The target is a DUF1828 domain-containing protein from Neobacillus: MKLKYQYDKEILTISEKQSESDIEITILFRNEESAKHLEAIRIFFDENDIYTDAIFNTYTDNSHQVIVRKDYYIDFILQLFKQTLLKSITWE

The starting binder is a nanobody, numbered sequentially along its chain: QVQLVETGGGLVQPGGSLRLSCTASGFAIRFYNLTWYRQAPGKQRELVAVIIRPDDGTNYTDSVRGRFTISRDNTKNMVYLQMNSLKPEDTAVYYCNVSSTGSWGQGTQVTVSS

Modelled complex:
Amino acid sequence: MKLKYQYDKEILTISEKQSESDIEITILFRNEESAKHLEAIRIFFDENDIYTDAIFNTYTDNSHQVIVRKDYYIDFILQLFKQTLLKSITWE
Amino acid sequence: QVQLVETGGGLVQPGGSLRLSCTASGFAIRFYNLTWYRQAPGKQRELVAVIIRPDDGTNYTDSVRGRFTISRDNTKNMVYLQMNSLKPEDTAVYYCNVSSTGSWGQGTQVTVSS
Repeated sequence: MKLKYQYDKEILTISEKQSESDIEITILFRNEESAKHLEAIRIFFDENDIYTDAIFNTYTDNSHQVIVRKDYYIDFILQLFKQTLLKSITWE
Repeated sequence: QVQLVETGGGLVQPGGSLRLSCTASGFAIRFYNLTWYRQAPGKQRELVAVIIRPDDGTNYTDSVRGRFTISRDNTKNMVYLQMNSLKPEDTAVYYCNVSSTGSWGQGTQVTVSS
């Protein structure tokens, strides 16, 4: 089974790059209001004792890089859903 | 033994209500993000609702928003899905899950007959 998700491309685009232990998620927002939801996720991960290895970078072109361990990947995707950045999540 | 057991499904008329329960054993749910999924025949298992620690923020898939409510009772180690204004489209097997597991219980069948 593989996790899949959908989002509105008029609001953001999401791409993933996988390494052996980590997943790099790149998010491009089309507006600043939507990007504030990612800030809420960053704060959650920074203040949480469990998710101590997550990396959040923001670049001048409004792209955002998130690097999470594979152990935390599903929790990050659920956070995107909770913050209304995803329309749906399914398992194939 | 980590276990999630779903109960509370049944046969109901359109417009009716059901409350699903998920009993967890072998771990404390307060440390995890909690989810409900559903799978209709011939369809993929889809996320229905989430409740996300530590602030217990929630979200729902669009087709159930305003009708379904996820909640949890950390003392009883239980997760709930209150389902109101049920529609035939809600007919599915419902599963609860914790954030990082790939393991699924048997689910509980909800049938909304027209």

All structures and outcomes here are computed rather than measured, so real binding may differ.

Binder Phe31, in CDR1, only grazes target Ile50, so what is the expected effect of F31R? It is expected to enhance binding greatly, and this variant becomes the current lead. Arg31 makes no lasting contact with the target, so the contacts do not explain the gain.

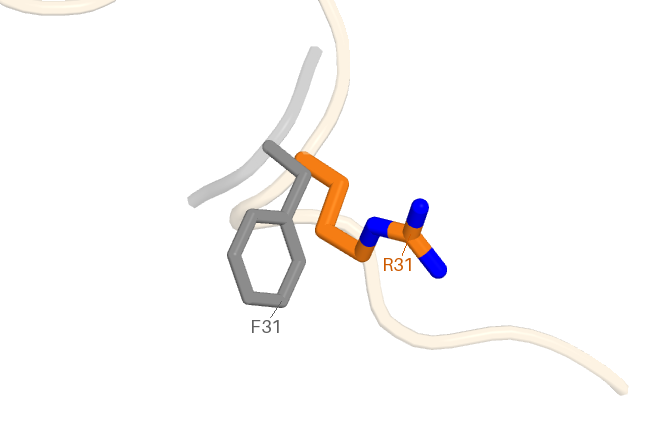
F31R is shown with the old side chain gray and the new one orange; target residues, blue in close-ups, are too distant to appear here. In every panel, a dashed line is a polar contact in that particular model; some don't hold up in repeat predictions, and the text doesn't count them.

Binder Ile52, in CDR2, rests against target Lys82. Does I52D make the nanobody bind better? No, it is predicted to bind far worse. Asp52 forms a salt bridge with target Lys82, hydrogen-bonds to Gln79 and touches Phe44, while binder Val50 reaches target Leu78. However, binder Asp55 loses its own bridge to Lys82. The mutation probably just trades one ion pair for another while pushing a charge against a greasy surface.

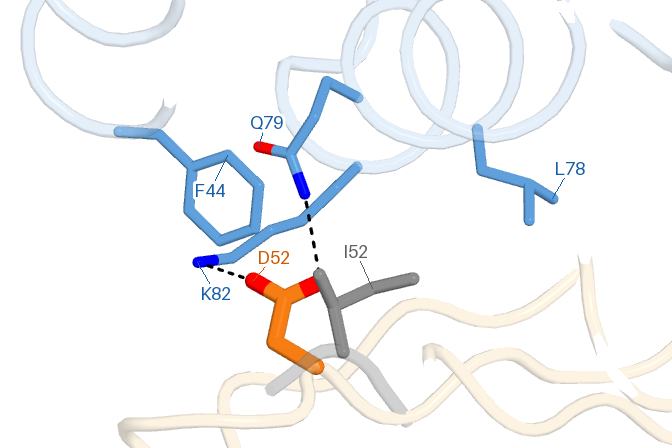
I52D is shown with target Phe44, Leu78, Gln79 and Lys82.

Binder Gly57, in CDR2, lightly brushes target Lys82. If G57H were made, would binding suffer? Yes, predicted binding suffers badly, and no reliable bound arrangement emerges. Glycine allows backbone angles that other residues resist, and the loop may need that freedom.

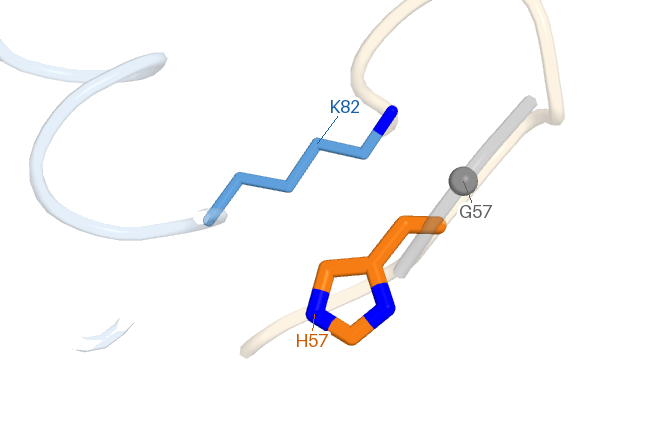
G57H is shown beside target Lys82.

Binder Ser99, in CDR3, hydrogen-bonds to target Asp75. How would S99H affect complex formation? It is predicted to be strongly disfavoured, with the nanobody's placement left uncertain. A bulky ring probably cannot fit where the small hydroxyl meets the carboxylate.

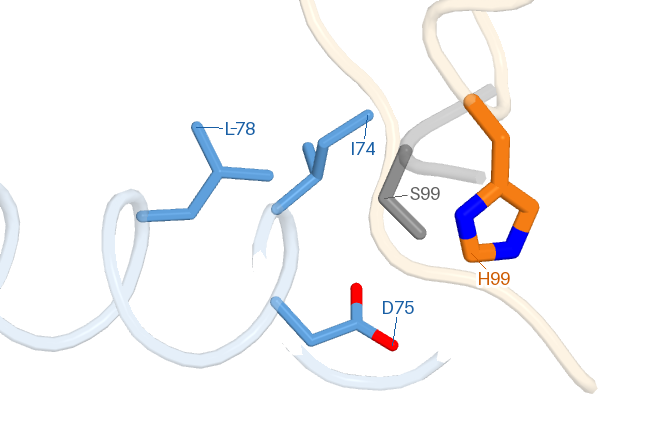
S99H is overlaid on the earlier design's pose, near target Ile74, Asp75 and Leu78.

Binder Asn33, in CDR1, also hydrogen-bonds to target Asp75. What would N33F mean for target engagement? The prediction is stronger engagement, and N33F joins F31R in the current lead. Phe33 lies against target Phe44, Asp75, Leu78 and Gln79. Covering this partly hydrophobic patch seems to outweigh losing both the hydrogen bond and the salt bridge from binder Asp55 to target Lys82.

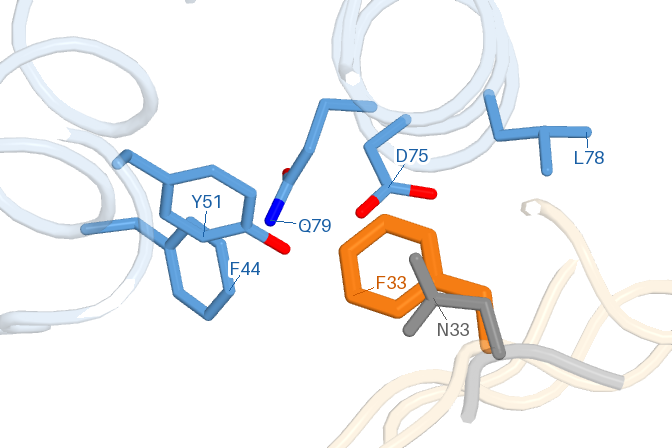
N33F is shown with target Phe44, Tyr51, Asp75, Leu78 and Gln79.

Binder Thr35, in CDR1, sits against target Leu78. What should we expect from T35P? It is expected to diminish binding sharply. Pro35 has no stable target contact, the nanobody shifts, and binder Ser99 loses its hydrogen bond to target Asp75. Proline restricts the backbone and lacks an amide hydrogen, so it may distort the strand supporting this face.

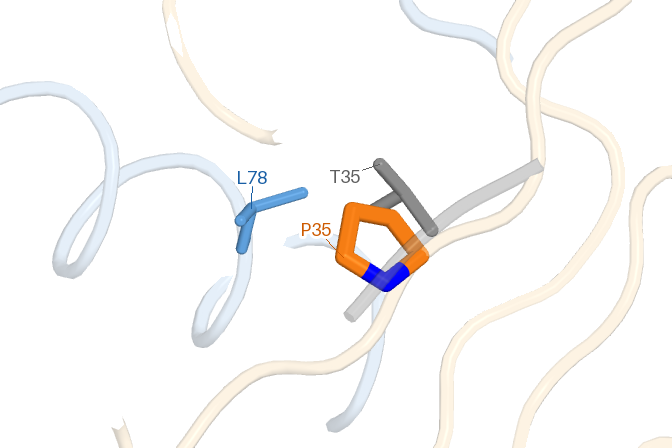
T35P is shown beside target Leu78.

Binder Val50, in CDR2, touches target Leu78 and Phe81. Does V50D improve binding? No, modelled binding is far worse, and no convincing complex forms. These nonpolar neighbours probably cannot compensate a carboxylate for the water it must shed.

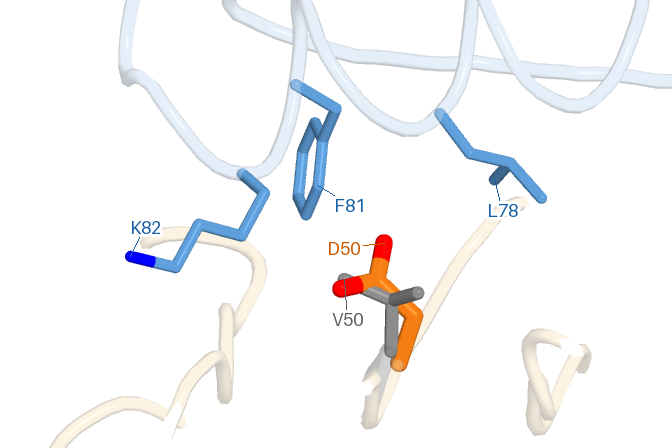
V50D is overlaid on the earlier design's pose, near target Leu78, Phe81 and Lys82.

Binder Ser100, in CDR3, just skims target Asp71 and Asp75. Would binding suffer with S100N? No, it is predicted to hold about steady, and the current lead keeps serine. Asn100 finds no consistent partner, which suggests that this position contributes little to the interface.

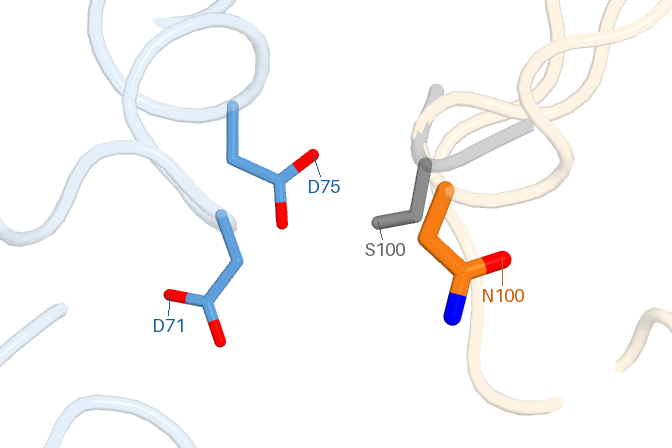
S100N is shown with target Asp71 and Asp75.

Back at binder Thr35, which contacts target Leu78, what would T35Y do to complex formation? It is predicted to be heavily disfavoured, with no dependable docking. Tyrosine is probably too large for the space. Together with the proline trial, this suggests a need for a compact residue that suits a strand.

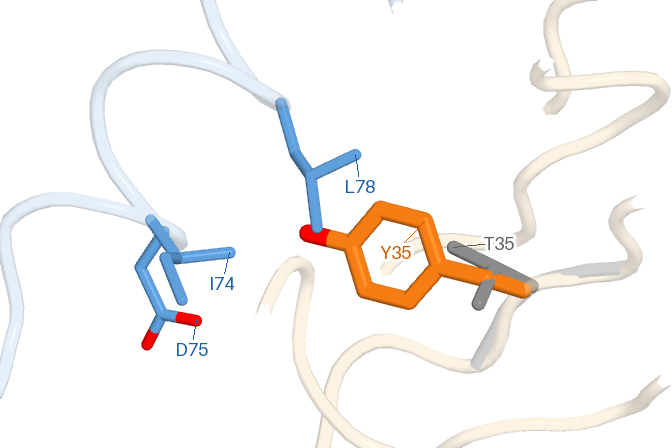
T35Y is overlaid on the earlier design's pose, near target Ile74, Asp75 and Leu78.

Binder Arg53, in CDR2, leans on target Tyr51 and hydrogen-bonds to it. What follows for engagement from R53P? Engagement is predicted to strengthen, so R53P is carried forward with F31R and N33F. Pro53 only brushes target Phe44, but binder Ile52 gains contact with target Phe44 and Gln79, while binder Trp104 leaves target Met1. Proline may hold the loop in a shape that seats its neighbour better.

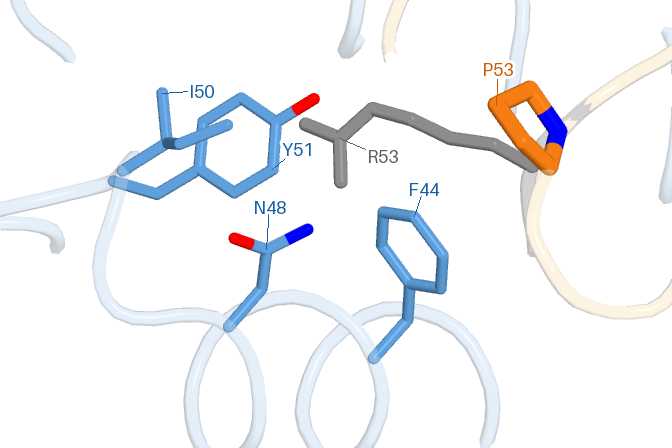
R53P is shown with target Phe44, Asn48, Ile50 and Tyr51.

Binder Phe33 now covers target Phe44, Asp75, Leu78 and Gln79. What is the expected effect of F33R? It is expected to diminish binding greatly, and the nanobody cannot be placed with confidence. Although arginine could in principle pair with Asp75, its long, charged side chain probably suits the hydrophobic part of the patch poorly.

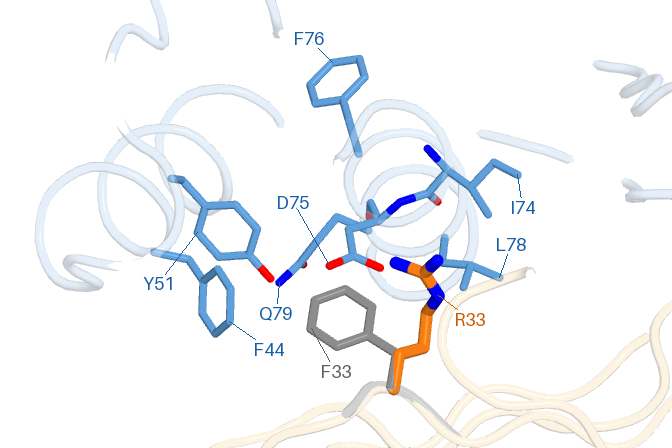
F33R is overlaid on the earlier design's pose, with target residues including Phe44, Asp75, Leu78 and Gln79.

Does F33H, which puts a different ring against that same patch, make the nanobody bind better? No, computed binding is far worse, again without a trustworthy arrangement. Histidine is smaller and more polar than phenylalanine, so the benefit probably comes from a nonpolar face and not from just any ring.

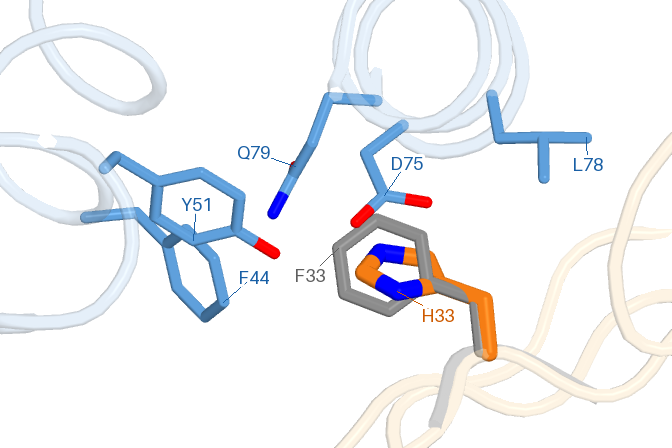
F33H is overlaid on the earlier design's pose, near target Phe44, Tyr51, Asp75, Leu78 and Gln79.

Binder Asn59, in CDR2, hydrogen-bonds to the backbone of target Phe81 and touches both Phe81 and Lys82. If N59S were made, would binding suffer? No, it is expected to stay about the same, and the mutation is not kept. Ser59 still touches both residues without the hydrogen bond, so that bond appears dispensable.

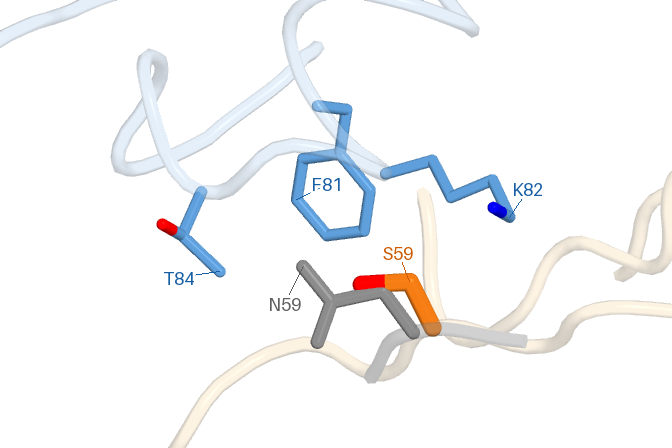
N59S is shown with target Phe81, Lys82 and Thr84.

In the current lead, binder Val50 nestles against target Phe81 and Lys82. How would V50A affect complex formation? It is predicted to be disfavoured. Ala50 retains only Phe81, and nearby contacts rearrange. Binder Ile52 trades target Phe44 and Gln79 for Leu78, and binder Pro54 meets target Phe44. Target Lys82 loses binder Asn59 but regains its salt bridge with binder Asp55. Alanine probably leaves a gap that these adjustments do not make up for.

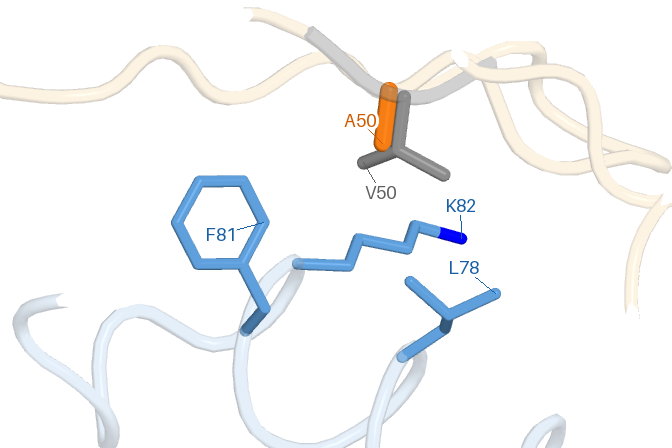
V50A is shown with target Leu78, Phe81 and Lys82.

What would V50T, which preserves valine's branched shape beside target Phe81 and Lys82, mean for engagement? The prediction is much weaker engagement. Thr50 keeps only Phe81. Elsewhere, binder Ile52 reaches target Leu78, binder Asp55 pairs with target Lys82, and binder Trp104 touches target Met1. Since alanine costs less, burying a polar group here seems more harmful than losing bulk.

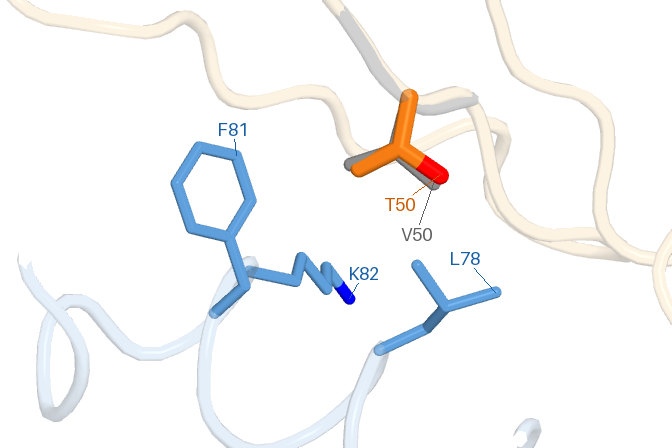
V50T is shown with target Leu78, Phe81 and Lys82.

What should we expect from V50Q, which offers target Phe81 and Lys82 a longer, neutral side chain in place of valine? It is expected to diminish binding severely, leaving no well-defined complex. The amide is probably too polar and too bulky, in keeping with a snug hydrophobic site.

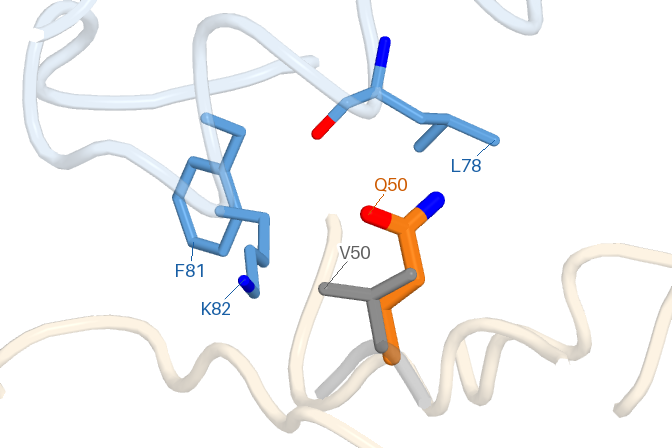
V50Q is overlaid on the earlier design's pose, near target Leu78, Phe81 and Lys82.

The best design carries F31R, N33F and R53P and is predicted to bind far better than the starting nanobody: QVQLVETGGGLVQPGGSLRLSCTASGFAIRRYFLTWYRQAPGKQRELVAVIIPPDDGTNYTDSVRGRFTISRDNTKNMVYLQMNSLKPEDTAVYYCNVSSTGSWGQGTQVTVSS

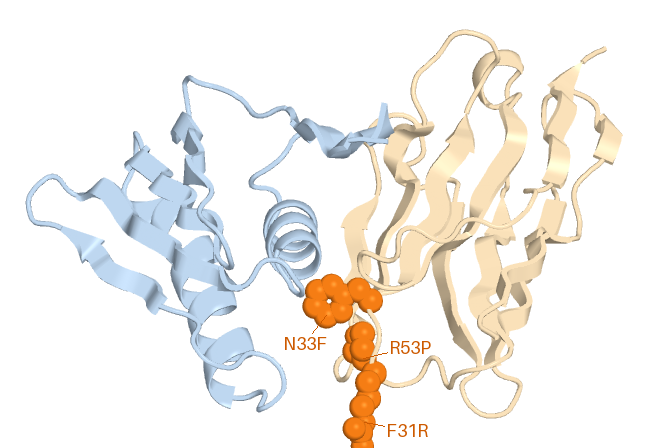
The whole final complex shows the target in pale blue and the binder in pale orange, with side chains that differ from the start as orange spheres.

The predictions favour a binder that lays well-fitted nonpolar side chains across the target's helical surface around Phe44, Leu78, Gln79, Phe81 and Lys82. On the binder, that means phenylalanine at 33, valine at 50 and isoleucine at 52, with compact threonine at 35. They also favour proline at 53 and glycine at 57, probably for loop shape, small serine over histidine at 99, and arginine over phenylalanine at 31 for reasons the contacts leave open. Binder positions 59 and 100 each tolerate the small polar swap tried.

The nanobody's framework supplies the rest of the modelled interface along a target strand. Binder Arg45 and Leu47 form backbone hydrogen bonds with target Trp91 and Ile89, respectively. The aromatic binder residues Tyr37 and Trp104 rest against target Trp91, and binder Gln44 hydrogen-bonds to target Thr90. No trial tests these positions, so their side-chain preferences remain unknown.

The predictions argue against charged or polar replacements for binder Phe33, Val50 and Ile52, against proline or a large ring at 35, and against histidine at 57 or 99. On this surface, a close hydrophobic fit appears to be worth more than an added hydrogen bond or salt bridge.